# A helical minibinder against a Thermofilaceae PadR protein

The binder covers a largely hydrophobic, mostly helical surface on its target, a transcription regulator PadR N-terminal domain-containing protein from Thermofilaceae. Leucines and isoleucines make up much of this surface, alongside a tyrosine and a few polar or charged side chains. Every structure and binding outcome here is computed, and none is measured.

Target sequence: MSVEPTQDKKMQTTREKIRVNTIVKLYTLILLAEGDKHGYELMRRLEQMIGVPVGPSQIYPFLKSLEKAGFLVSKEAGSRDKRVYSLTPQGLEFLKEVLENSLNVIQTAIKIIGREKVCLP

Starting binder sequence: SEKEREEARERRLILGILEGFHSLVALKYGKLVPGLLRKLKRLIRRMKKAPTFTDFLKLFADAIFVLVRIIFIVFNQ

The two are predicted to dock like this:
Amino acid sequence: MSVEPTQDKKMQTTREKIRVNTIVKLYTLILLAEGDKHGYELMRRLEQMIGVPVGPSQIYPFLKSLEKAGFLVSKEAGSRDKRVYSLTPQGLEFLKEVLENSLNVIQTAIKIIGREKVCLP
Amino acid sequence: SEKEREEARERRLILGILEGFHSLVALKYGKLVPGLLRKLKRLIRRMKKAPTFTDFLKLFADAIFVLVRIIFIVFNQ
């Protein structure tokens, strides 16, 4: 057992958090914040942004996790490619949190790098 | 509009933080990560010229991942 029980308990509420650990996931959230999109629109726009094809297996598991968490809703339109995905107010707040956390990490790094000693203020 | 004013404030804040990070790393670790610093500088220039806030955020996402790579290298030297 390499995992401490106390850390596991503290992380139970954060275990429900969606990990945004790839550029594809972050781009997907940004595209949905721009406006509602069909799945095929998302894949097309992601391909344009990344320069390589983005297929259903790369995006729909993430979309389902967002929907399960209440960050996304979808409207049936036949096939999965034709479903319309809409970011909920909670989903928009989630994106803001991700971006704010990224800024906080950068600002912390600035403070550490800006000091000549290892001690932090 | 209120939306446009908020977006302008957010653009300024984000760009200020990124430029500060770039300058500091260039000063102290410029020889360690010259390629990543050039990439970050190019992204910042493109962010300044982004025609929409959505385009700005797309470029910011690229910059975040470049910065994460820089941070990893600097702190694991």

The 77-residue binder meets the target through two helices. Helix 1 follows the target helix from L103 to G114. Helix 3 lies along that same helix and also covers a patch around target I23, Y27 and I30. All mutations are in the binder. Each mutant is built from and compared with the baseline, the best design so far, and its mutations carry forward only if it ranks higher.

## Helix 3 and the aromatic residues of helix 1

With F75->Y, the modelled interface deteriorates sharply. Binder F75 nestles against target A109, I112 and I113, whereas the mutant cannot be placed on the target with confidence. Tyrosine adds only a hydroxyl, so the likely cost is fitting a polar group among side chains that cannot hydrogen bond to it.

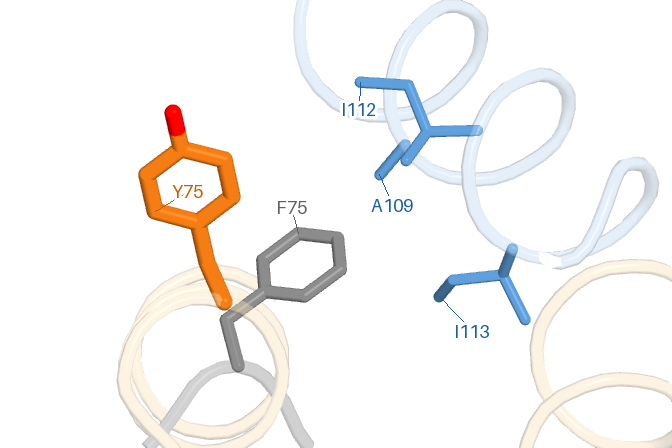
F75->Y beside target A109, I112 and I113, with the old side chain gray, the new one orange and target residues blue. Throughout, dashed lines are the polar contacts of just the one model drawn; the text counts only contacts that most of the models share.

The F21->Y/D62->S mutant is expected to be a weaker binder. Its pose shifts, with Y21 keeping the old contacts to target I106 and I110 and adding L103 and Q107. S62 loses the aspartate's hydrogen bond and packing with target Y27. Binder E10 gains a salt bridge to target K96 but approaches target E100, while binder I14 and I17 lose contacts. Either mutation could be responsible.

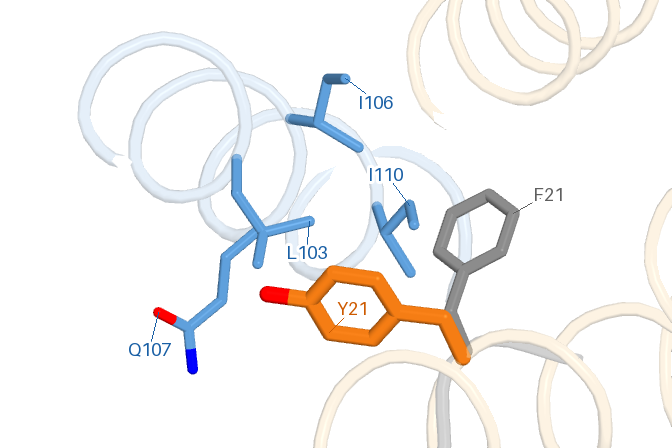
F21->Y near target L103, I106, Q107 and I110, with the old binder superimposed on the new pose.

I71->R is expected to make a much weaker binder. The isoleucine rests against target A109, and with arginine no reliable complex emerges. A long, charged side chain probably finds neither room nor a partner opposite an alanine methyl group.

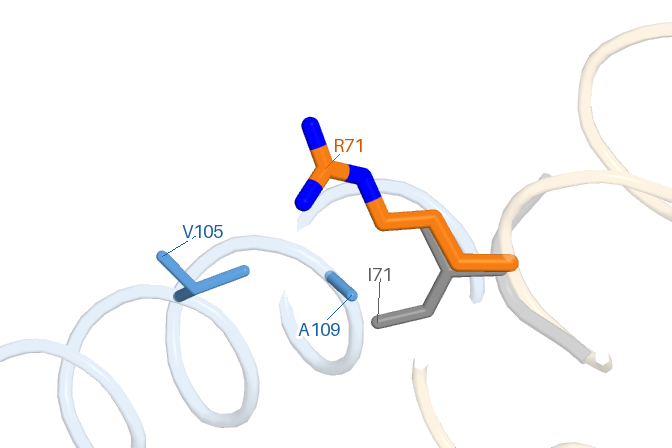
I71->R near target V105 and A109, overlaid on the baseline pose.

For Y29->M/D62->M, the modelled interface deteriorates severely. In the baseline, Y29 touches target I113 and D62 hydrogen bonds to target Y27, but the mutant's placement is uncertain. Losing the ring, the hydrogen bond or both may account for this.

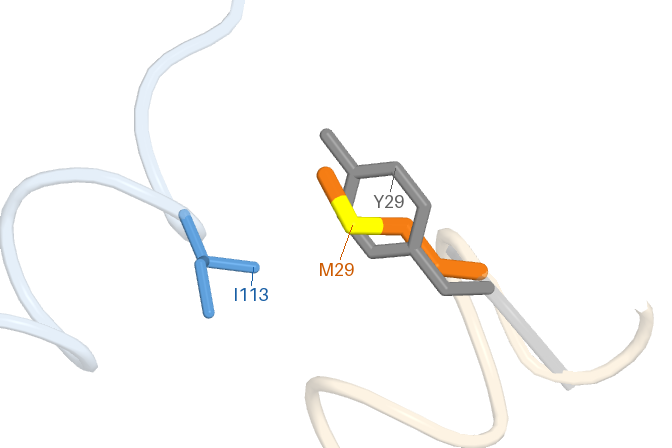
Y29->M beside target I113, overlaid on the baseline pose.

L57->Q yields what is expected to be a far weaker binder. The leucine lies against target I30, and the mutant has no dependable pose. Glutamine is similar in size but polar, which suggests that this contact needs a hydrophobic surface.

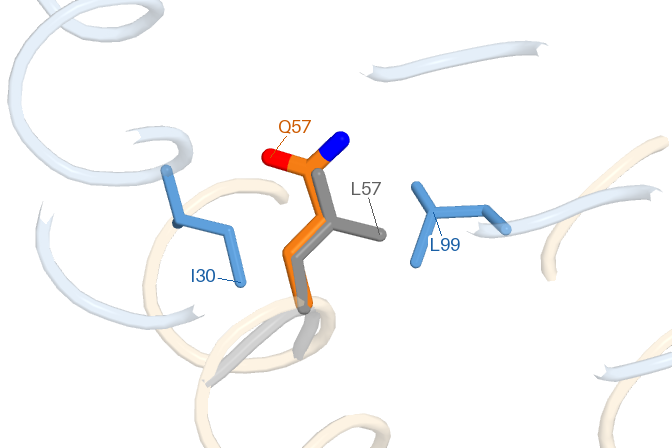
L57->Q near target I30 and L99, overlaid on the baseline pose.

After T54->Y/D62->Y, the modelled interface deteriorates greatly. Baseline T54 meets target E34 and D62 meets target Y27, while the mutant is not confidently docked. Two large rings replacing short side chains may crowd the patch, though their effects cannot be separated.

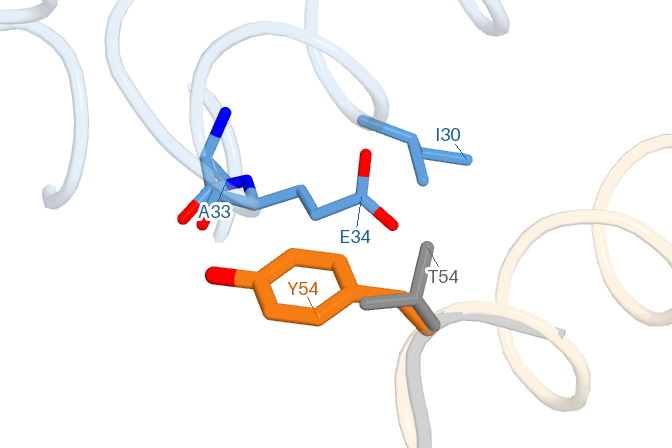
T54->Y near target I30, A33 and E34, overlaid on the baseline pose.

## Around target I110 and I23

With G20->E, the modelled interface improves. Glycine makes no steady target contact, whereas glutamate reaches target I110. No salt bridge appears, so the gain may come from the side chain's methylene groups covering the isoleucine. Replacing a flexible glycine may also steady helix 1. This mutant becomes the baseline, and E20 carries forward.

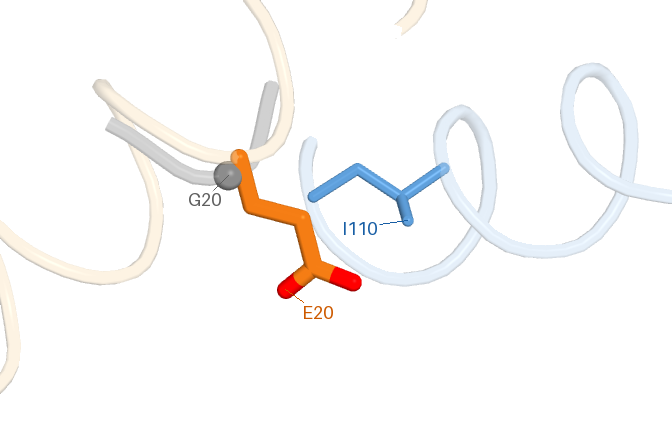
G20->E beside target I110.

T54->K/F65->N is expected to be a much weaker binder. Baseline T54 touches target E34, and F65 covers target N21, T22 and I23. Lysine could in principle pair with E34, yet the mutant yields no trustworthy pose. Losing the broad phenyl ring is a plausible cause, but it is not tested alone.

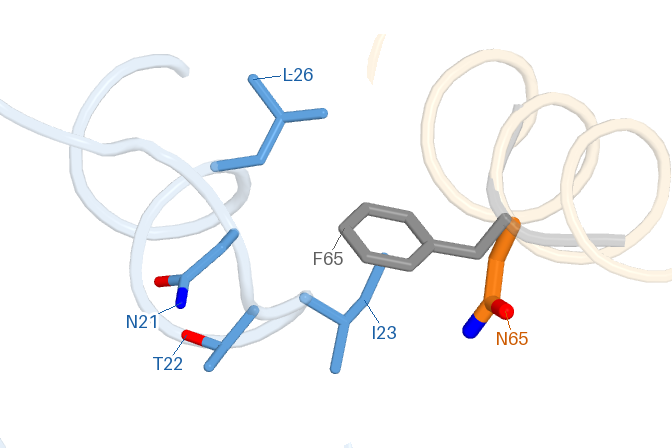
F65->N near target N21, T22, I23 and L26, overlaid on the baseline pose.

## Along the target helix from L99 to G114

K28->L makes the modelled interface deteriorate sharply. The lysine lies against target I113 and hydrogen bonds to its backbone, while the leucine mutant cannot be positioned reliably. Carbonyls near a helix's C-terminal end lack their usual hydrogen bond partners, so lysine probably supplies a donor that leucine cannot.

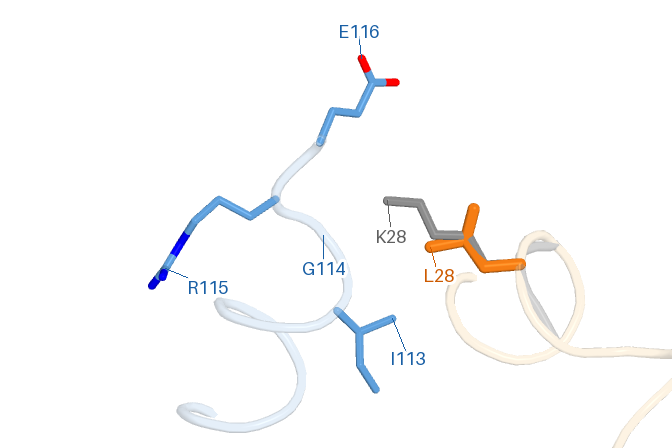
K28->L near target I113, G114, R115 and E116, overlaid on the baseline pose.

From F60->L/F75->W, a far weaker binder is expected. F60 normally contacts target L99 and L103, and F75 contacts target A109, I112 and I113. The mutant's binding mode is unresolved even though both replacements are hydrophobic. Leucine may underfill one site, or tryptophan may overfill the other.

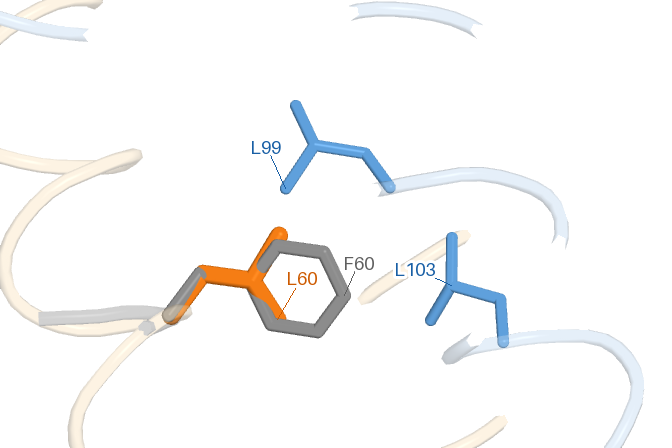
F60->L beside target L99 and L103.

The modelled interface of the I17->M mutant deteriorates. Methionine retains target L103 and Q107 but lets go of I106. Binder F21, L24 and F75 also lose their respective contacts with target I106, I113 and A109. The branched isoleucine seems to support the surrounding packing better than a flexible, unbranched chain does.

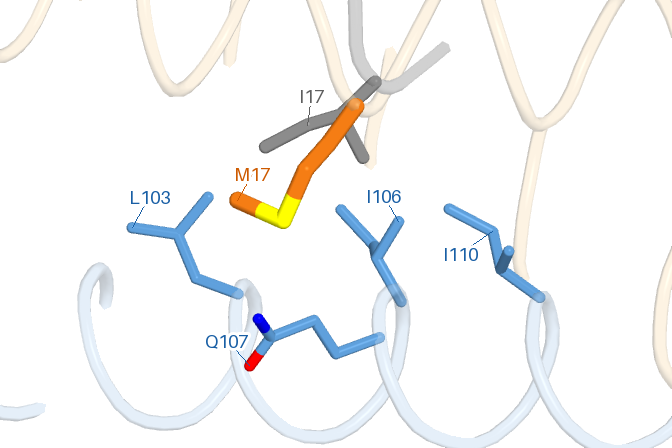
I17->M among target L103, I106, Q107 and I110.

K28->M is expected to give a much weaker binder. Methionine still touches target I113 and adds E116, K117 and L120, but the backbone hydrogen bond is gone. Elsewhere, binder L24 and L27 reach target K117, while binder A61 leaves target Y27. The extra packing apparently cannot replace the lysine's polar interaction.

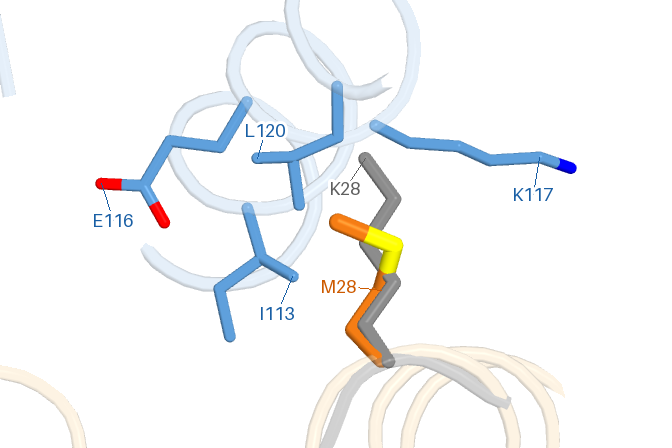
K28->M near target I113, E116, K117 and L120, with the old binder superimposed on the new pose.

With K28->W/F75->V, the modelled interface deteriorates greatly. The binder shifts, and W28 leans on target K117 in place of the lysine's bond to I113. V75 has no lasting contact, probably because it is too short to reach the phenylalanine's partners. Binder L57 and K58 also slip from target I30 and M49. Both mutations may contribute.

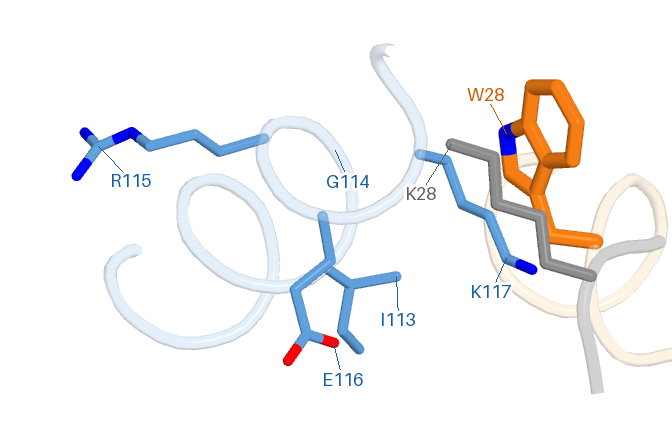
K28->W beside target residues I113 through K117.

L24->T/D62->M is expected to be a weaker binder. L24 spans target I110, I113 and G114, of which the smaller threonine keeps only I113. M62 still touches target Y27 but makes no hydrogen bond. Gains elsewhere, including a salt bridge from binder K58 to target E34, seem insufficient to compensate. Since a pose survives with M62 here, that mutation alone may not explain the larger decline of Y29->M/D62->M, although the baselines differ.

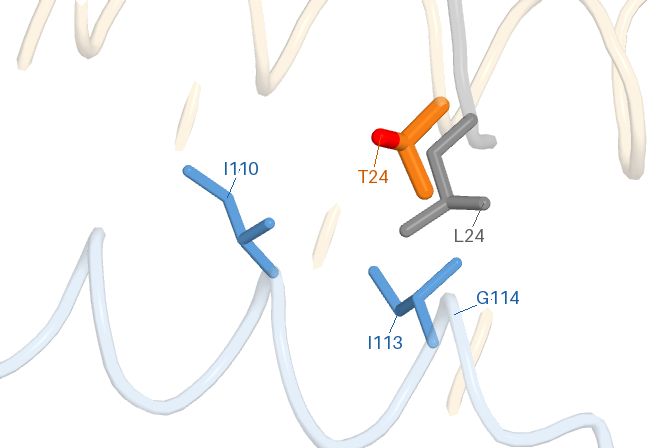
L24->T beside target I110, I113 and G114.

For F21->Q/F75->W, the prediction is a far weaker binder. Baseline F21 covers target I106 and I110, and F75 sits against target A109, I112 and I113. The mutant has no convincing placement. A polar amide among isoleucines and an oversized ring are both possible causes, and W75 is never tested alone.

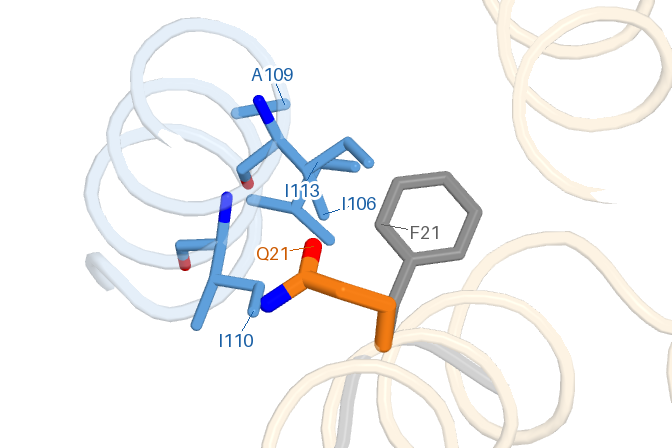
F21->Q near target I106, A109, I110 and I113, overlaid on the baseline pose.

## Across both binder helices

F60->D/A61->M causes the modelled interface to deteriorate severely. F60 meets target L99 and L103, and A61 fits against target L26 and Y27, but no reliable arrangement is found for the mutant. Aspartate would put a charge between leucines, and methionine may need more room than the alanine site offers.

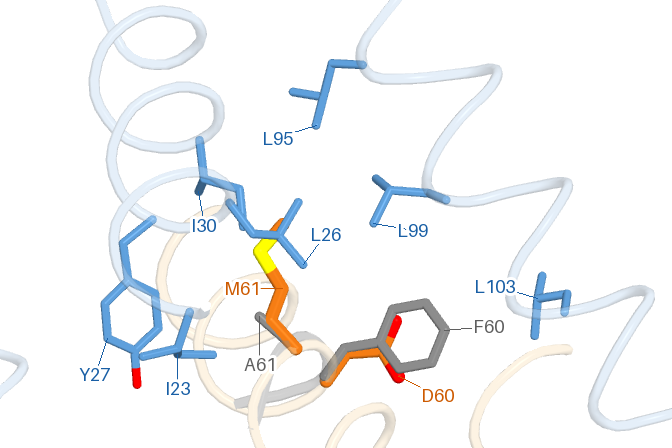
F60->D/A61->M near target L26, Y27, L99 and L103, overlaid on the baseline pose.

The L24->F/L57->Y mutant is expected to be a much weaker binder. The original leucines contact target I110, I113 and G114 at one site and target I30 at the other. With both replaced, the pose becomes uncertain, perhaps because a rigid ring fits poorly at one or both.

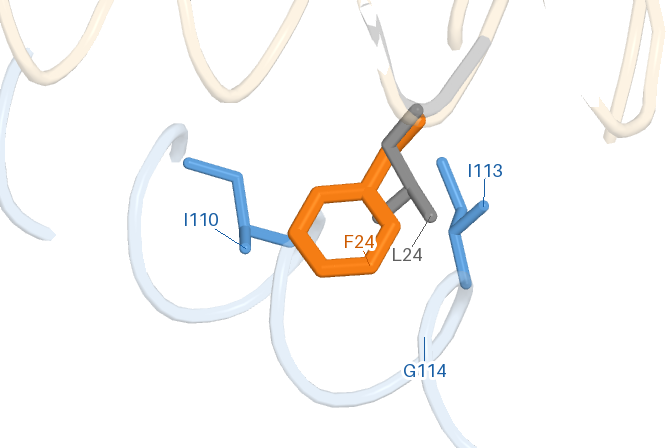
L24->F near target I110, I113 and G114, overlaid on the baseline pose.

Under E20->F/I64->M, the modelled interface deteriorates sharply. Baseline E20 touches target I110 and I64 touches target S102, while the mutant cannot be docked with confidence. These contacts do not explain the decline, since either replacement could plausibly pack there.

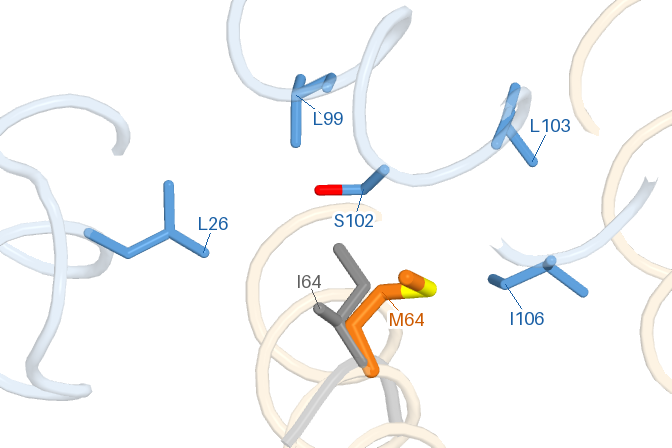
I64->M near target L26, L99, S102, L103 and I106, overlaid on the baseline pose.

With L13->R/K58->L, the modelled interface improves greatly. L13 has no steady partner, whereas R13 forms a salt bridge with target E100. K58 touches target M49 but sits close to the like charge of target R45. L58 removes that pairing, keeps M49 and adds target Y27, I30 and L31. Better charge matching and fuller hydrophobic packing probably both help, though neither mutation is isolated. Both are kept.

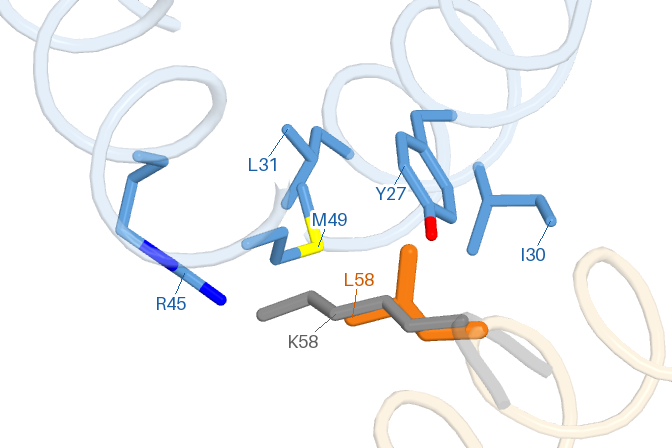
K58->L among target Y27, I30, L31, R45 and M49.

## The whole interface

The best design overall carries L13->R/G20->E/K58->L. Its interface is confidently predicted, and it is expected to be a far stronger binder than the start.

Final binder sequence: SEKEREEARERRRILGILEEFHSLVALKYGKLVPGLLRKLKRLIRRMKKAPTFTDFLLLFADAIFVLVRIIFIVFNQ

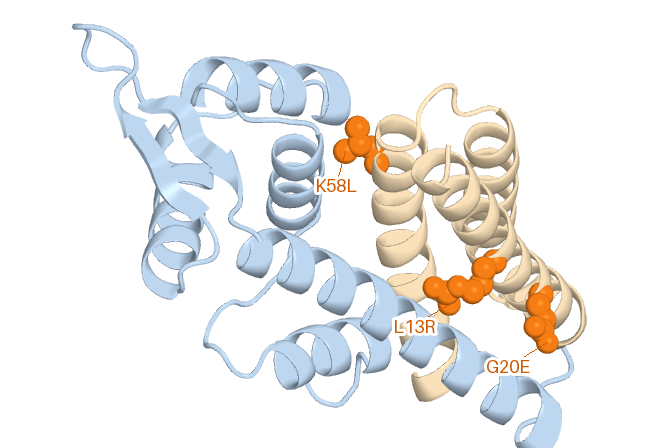
The final complex, with the target pale blue, the binder pale orange and the side chains from L13->R/G20->E/K58->L as orange spheres.

The predictions favor a closely fitted hydrophobic face. Single mutations support binder I17 against target L103 and I106, binder L57 against target I30, and binder I71 and F75 along target A109 to I113. Paired mutations suggest, less directly, keeping the binder's aromatic F21, Y29, F60 and F65, its aliphatic L24 and I64, and its small A61.

Around that face, the models favor polar side chains with specific partners. Binder K28 donates hydrogen bonds to the target backbone at I113 and G114, binder E20 lies over target I110, and binder D62, only ever changed in pairs, bonds to target Y27. Arginine at binder position 13, facing target E100, is favored together with leucine at 58 in the nonpolar patch beside target R45.

The predictions argue against adding polar groups to the hydrophobic contacts, changing the size or shape of side chains that already fit, and trading the hydrogen bonding of binder K28 for more nonpolar contact.